The starting design is a 76-residue helical minibinder, modelled against a structural protein from Sutterella, or possibly one domain of it.

Starting design: GLSPEVQRELQEKLDALAAEFDPETAQYIREELEDYLAYSLEDNPGDPAAVTRIALQKLVILREYGEEVAALKARQ

Target: MTARGIRNNNPGNLRHGEAWLGLAPVQDDQNFCTFTEMHFGVRALLKTLRTYVEKRGCDTVRKIITRWAPENENDTDSYVLHVATACRRDPDEVLNFEADPLLYLDIAKAIARHECGVDAEAITDDAWEVGLKEAGL

The binder's second helix sets acidic side chains against the target's Arg43, Lys47, Lys55, Arg56 and Arg67. Its second and third helices also meet the target loop from Gly17 to Leu21. All structures and changes in binding here are computed, not measured. Each step edits the parent, the best design so far.

Step 1. Binder Glu31 forms salt bridges with target Arg56 and Arg67, and binder Tyr65 rests on target Pro70. Do E31W and Y65R undermine what the parent does well?

Result: Yes, predicted binding falls steeply, and no reliable pose emerges. Lost charge pairing is a plausible cause, though the pair cannot separate its edits.

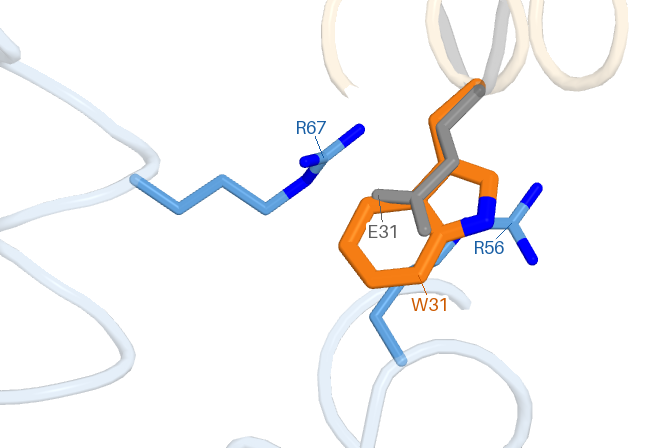
E31W beside target Arg56 and Arg67, with the old side chain gray, the new one orange and target residues blue. Throughout, dashed lines are the polar contacts of just the one model drawn; the text follows the consensus of the predictions, so the two can differ.

Step 2. Binder Ile54, in the third helix, lies against target Gly17, Glu18 and Ala19. Would the binder hold more firmly with I54A?

Result: No, about as firmly in the prediction, so the parent stays. Alanine only grazes target Gly17, while binder Glu34 gains a salt bridge to target Lys55. Bulk here seems dispensable.

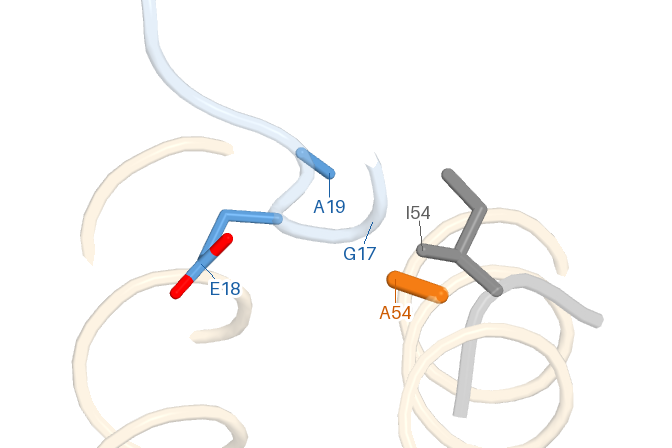
I54A beside target Gly17, Glu18 and Ala19.

Step 3. In the second helix, binder Glu32 pairs with target Arg67, and binder Glu34 with target Arg56. Is E32R with E34S affinity-enhancing, affinity-reducing or neutral?

Result: Strongly affinity-reducing, as computed, with the binder's placement uncertain. Removing two acids and adding a base probably suits this positive surface poorly.

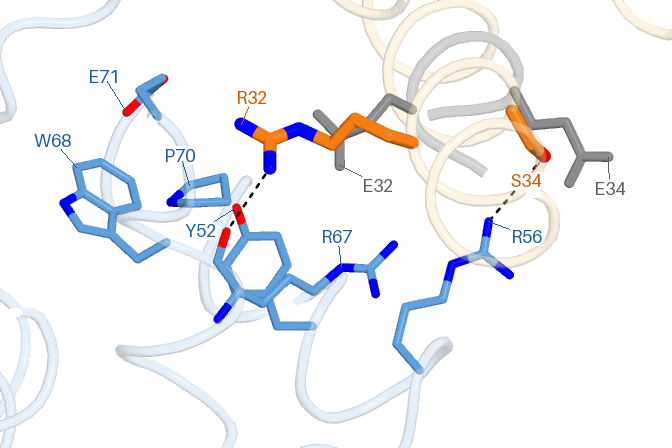
E32R and E34S near target Arg56, Arg67 and Glu71.

Step 4. Asn44, in a binder loop, hydrogen-bonds to the backbone of target Ala19. Is there any binding penalty from N44L?

Result: Yes, a penalty is predicted. Leucine touches target Ala19, but its side chain cannot hydrogen-bond, which likely accounts for the cost.

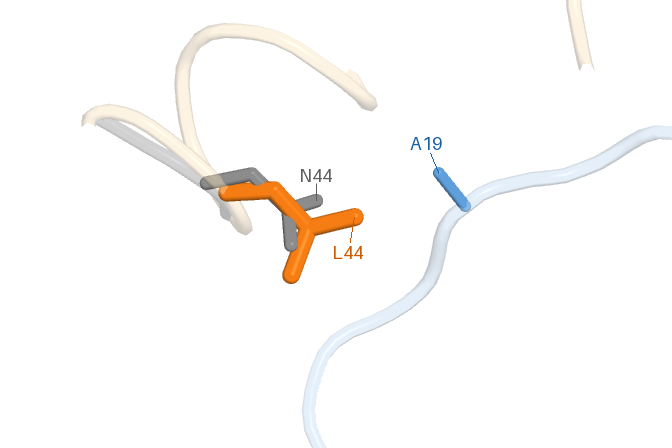
N44L beside target Ala19.

Step 5. Binder Ser40 hydrogen-bonds to the target backbone at Ala19. Binder Asp43 does so at Leu21, also touching target Trp20 and pairing with target Arg43. Do S40F and D43I make a better binder?

Result: No, a far worse one by prediction, without a dependable pose. Hydrophobic replacements presumably leave these polar partners unsatisfied.

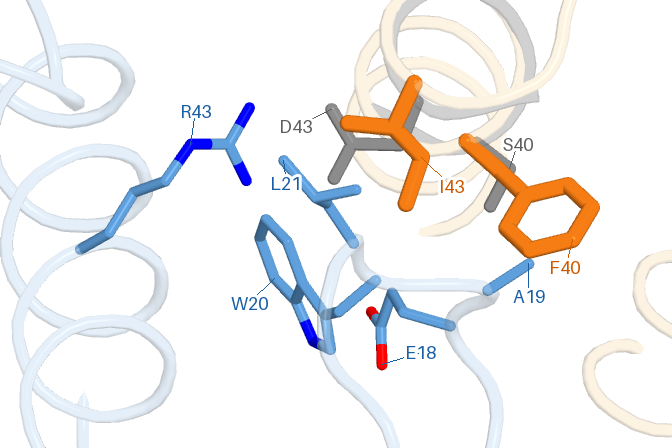
S40F and D43I, laid onto the parent's pose, near target Ala19, Trp20, Leu21 and Arg43.

Step 6. Binder Ile61, in the third helix, just brushes target His16 and Gly17. Does I61T do anything to binding?

Result: Not really; it is predicted to be neutral and is not kept. Threonine makes no lasting target contact, suggesting a peripheral position.

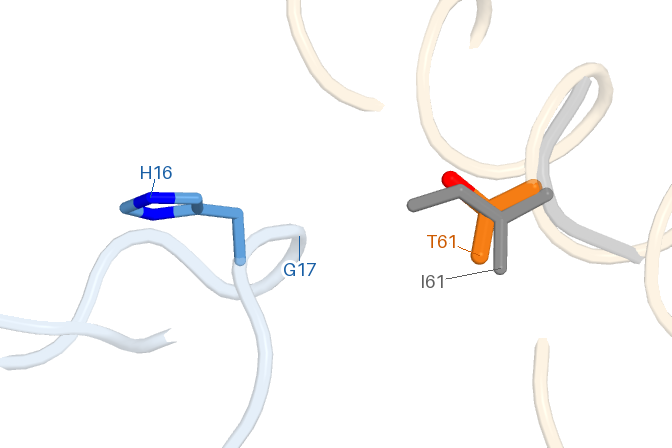
I61T beside target His16 and Gly17.

Step 7. Binder Ser40, late in the second helix, bonds to the backbone of target Ala19. Does S40Y undermine the parent's fit?

Result: Yes, modelled binding is far weaker. Tyrosine leans on target Ala19 without the hydrogen bond, and binder Asn44 loses its own bond there. The ring probably crowds a spot suited to a small polar group.

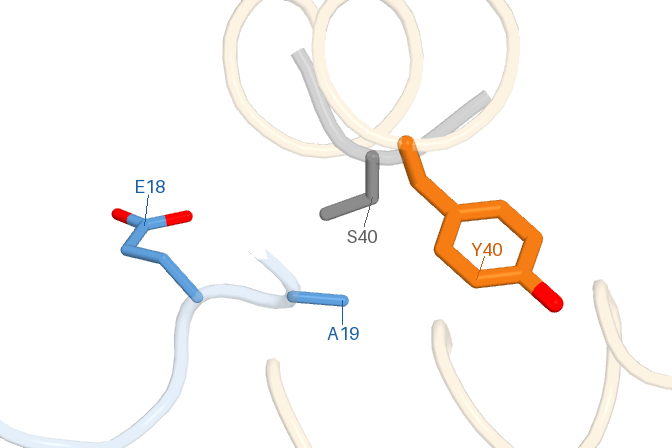
S40Y beside target Glu18 and Ala19.

Step 8. Binder Glu31, in the second helix, bridges target Arg56 and Arg67. Would E31L give a firmer hold?

Result: No, the expected hold is much weaker, and no pose is convincing. This single edit suggests that the acid between the arginines is an anchor.

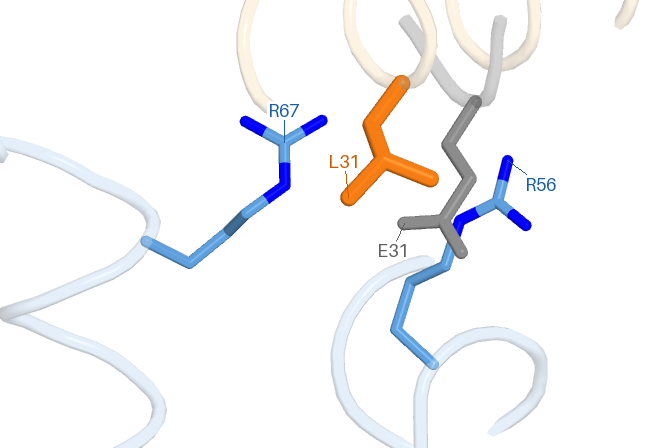
E31L beside target Arg56 and Arg67.

Step 9. Binder Tyr65, in the third helix, sits against target Pro70. Does Y65Q raise affinity, lower it or leave it alone?

Result: Predicted affinity is about the same, and the parent stays. Glutamine has no persistent contact, but binder Val69 now meets target Pro70, perhaps compensating.

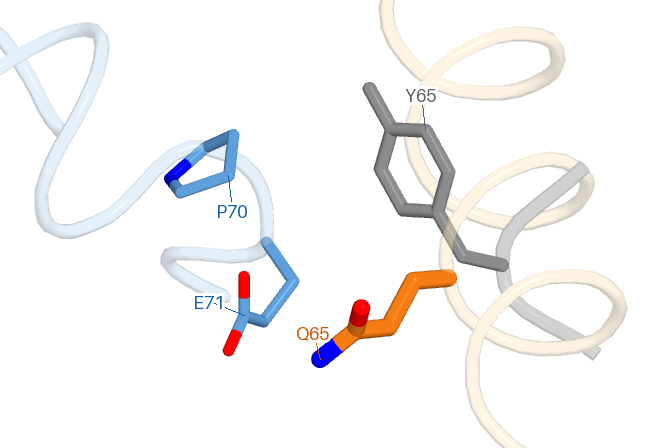
Y65Q beside target Pro70 and Glu71.

Step 10. Binder Glu31 and Glu32 both pair with target Arg67, the former also with target Arg56. Is there a penalty from E31P with E32Q?

Result: Yes, a large computed penalty, with no trustworthy pose. Both charges disappear, and proline may also distort the helix.

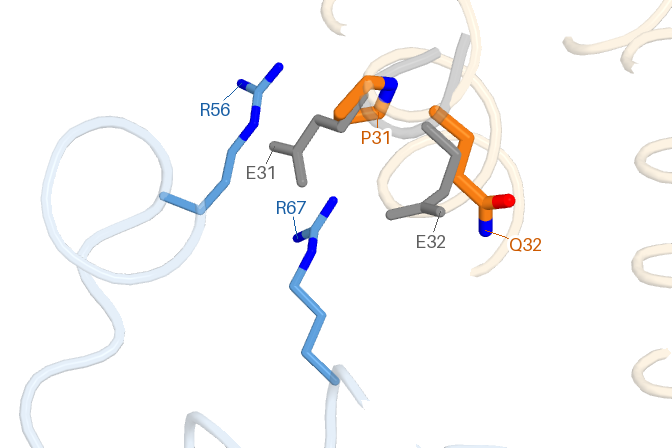
E31P and E32Q, laid onto the parent's pose, near target Arg56 and Arg67.

Step 11. Binder Ile54 contacts target Gly17 through Ala19, while binder Glu68, farther along the third helix, has no regular target partner. Do I54A and E68K make a better binder?

Result: Yes, predicted binding improves, and both edits enter the parent. Binder Lys68 forms a salt bridge with target Glu71, and binder Ala54 touches target Glu18 and Ala19. Since I54A alone is neutral, the charge reversal is the likelier contributor, though it is not tested separately.

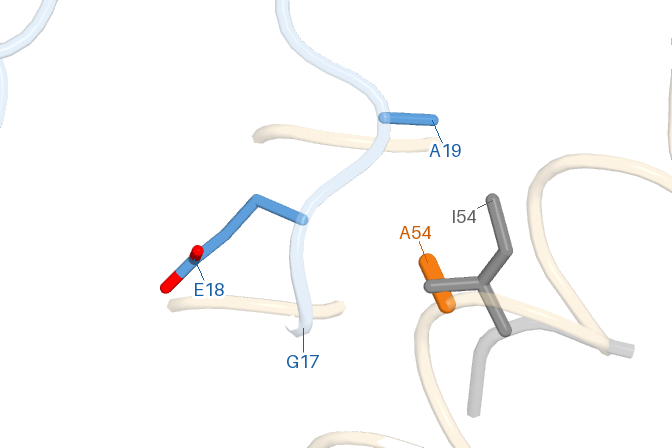
I54A beside target Gly17, Glu18 and Ala19.

Step 12. In this parent, Tyr36 of the binder's second helix touches and hydrogen-bonds to target Glu18. Does Y36K affect binding at all?

Result: Yes, it strengthens modelled binding and is carried forward. Lysine makes a salt bridge with target Glu18, and binder Lys58 bonds to the backbone of target His16. Either the new charge or removal of the ring could be helping.

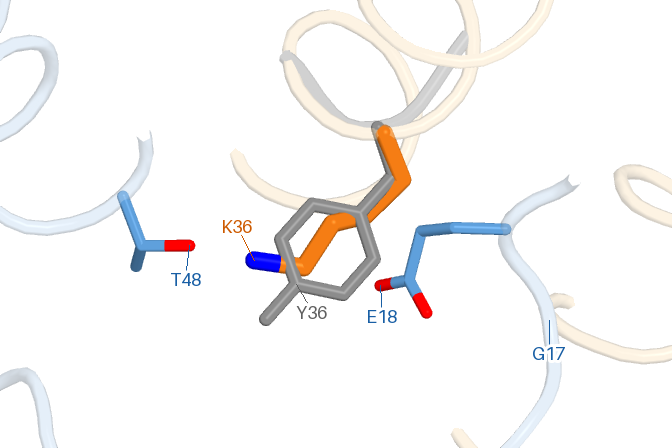
Y36K near target Gly17, Glu18 and Thr48.

Step 13. Binder Glu32 still pairs with target Arg67. Does E32L undermine the parent?

Result: No, it keeps pace in the prediction, without replacing the parent. Leucine contacts target Glu71, which also gains a salt bridge from binder Lys36. These contacts may offset the lost pairing.

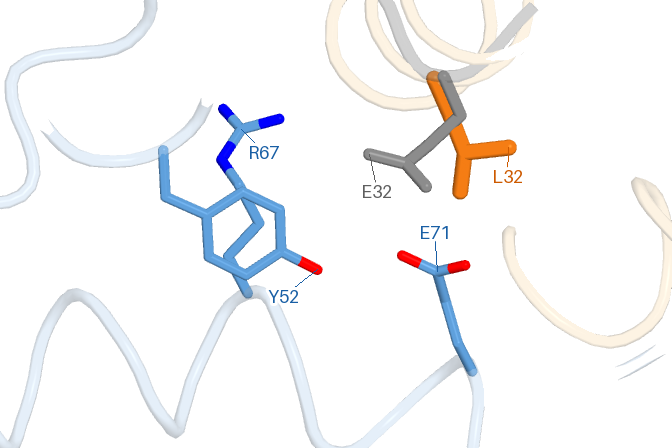
E32L near target Tyr52, Arg67 and Glu71.

Step 14. Binder Tyr39, in the second helix, rests on target Trp20 and hydrogen-bonds to target Thr51; binder Glu32 pairs with target Arg67. Would E32W with Y39W hold the target more firmly?

Result: No, far less firmly, as computed. Binder Trp32 only skims target Glu71, while binder Trp39 keeps the tyrosine's partners and adds target Thr48. The contacts do not explain so large a drop, and neither edit can be singled out.

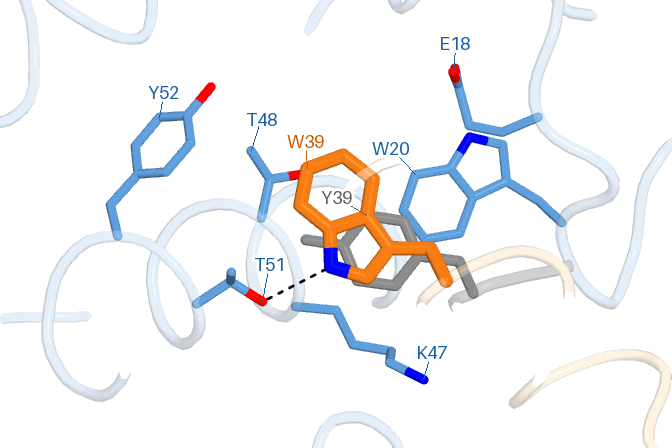
Y39W near target Trp20, Thr48 and Thr51.

Step 15. Binder Lys36 pairs with target Glu18, and binder Tyr39 engages target Trp20 and Thr51. Is K36R with Y39Q affinity-enhancing, affinity-reducing or neutral?

Result: Neutral by prediction, so neither is kept. Arginine retains the salt bridge and hydrogen-bonds to target Thr48. Glutamine lies against target Trp20 and Lys47 but loses the bond to target Thr51. Gains and losses may cancel.

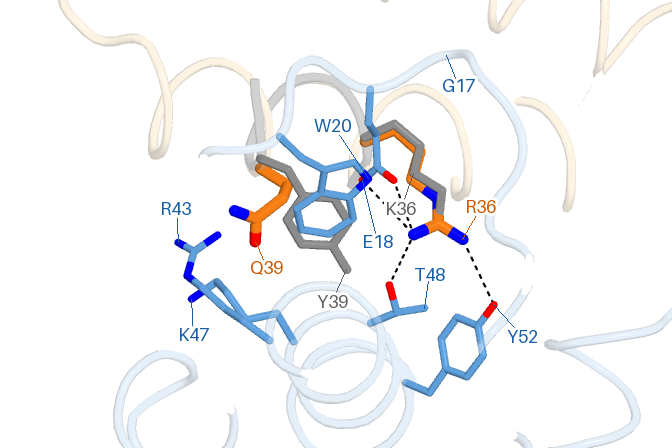
K36R and Y39Q near target Glu18, Trp20, Lys47 and Thr48.

Step 16. Binder Asp43, ending the second helix, touches target Trp20, bonds to the backbone of target Leu21 and pairs with target Arg43. Does D43W carry a penalty?

Result: Yes, a heavy one is predicted. Tryptophan touches the same target residues but makes neither the hydrogen bond nor the salt bridge. Packing apparently cannot replace them.

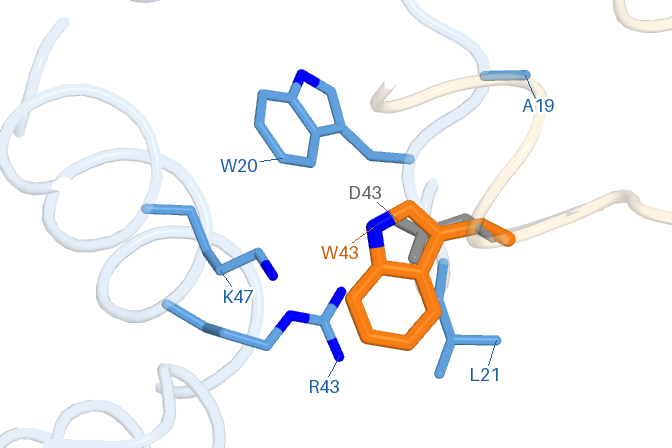
D43W near target Trp20, Leu21 and Arg43.

Step 17. Binder Lys36 lies against target Glu18 and pairs with its charge. Does K36G make a better binder?

Result: Yes, computed binding improves, and the edit is kept. Glycine scarcely reaches target Glu18, but binder Tyr39 and Lys58 now settle against that residue, and the tyrosine regains its packing with target Thr51. The progression from tyrosine to lysine to glycine suggests that room for neighbours matters more here than charge.

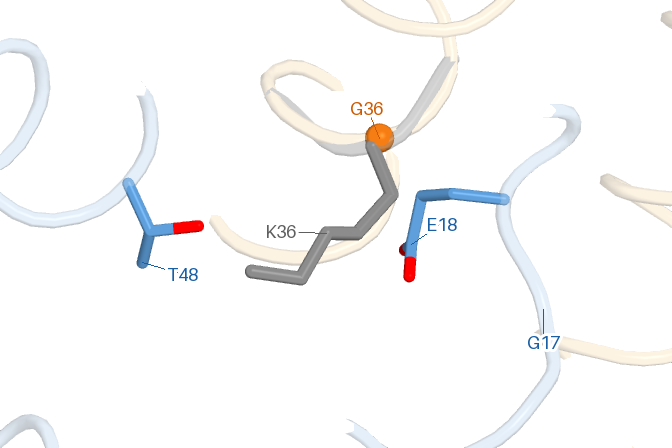
K36G near target Gly17, Glu18 and Thr48.

The best design overall carries Y36G, I54A and E68K, and is predicted, with a confidently modelled interface, to bind far better than the start.

Final design: GLSPEVQRELQEKLDALAAEFDPETAQYIREELEDGLAYSLEDNPGDPAAVTRAALQKLVILREYGEKVAALKARQ

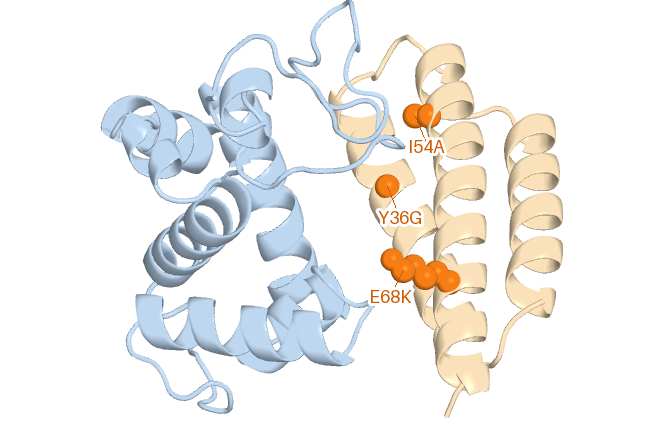
The final complex, with the target pale blue, the binder pale orange and side chains that differ from the start as orange spheres.

Against this target, the predictions favor an acidic second helix. Binder Glu31 should face target Arg56 and Arg67, and binder Asp43 should meet target Arg43 and the Leu21 backbone. Binder Glu34, Asp35 and Glu42 add salt bridges and binder Tyr39 covers target Trp20, though none is edited alone. Compact polar side chains, the binder's Ser40 and Asn44, suit the backbone of target Ala19.

The predictions also favor minimal bulk at binder position 36 and, probably, a positive charge at 68 facing target Glu71. Binder positions 32, 54, 61 and 65 tolerate the single edits tried. The changes to avoid are those that trade the polar contacts at binder positions 31, 40, 43 and 44 for bulky or hydrophobic side chains.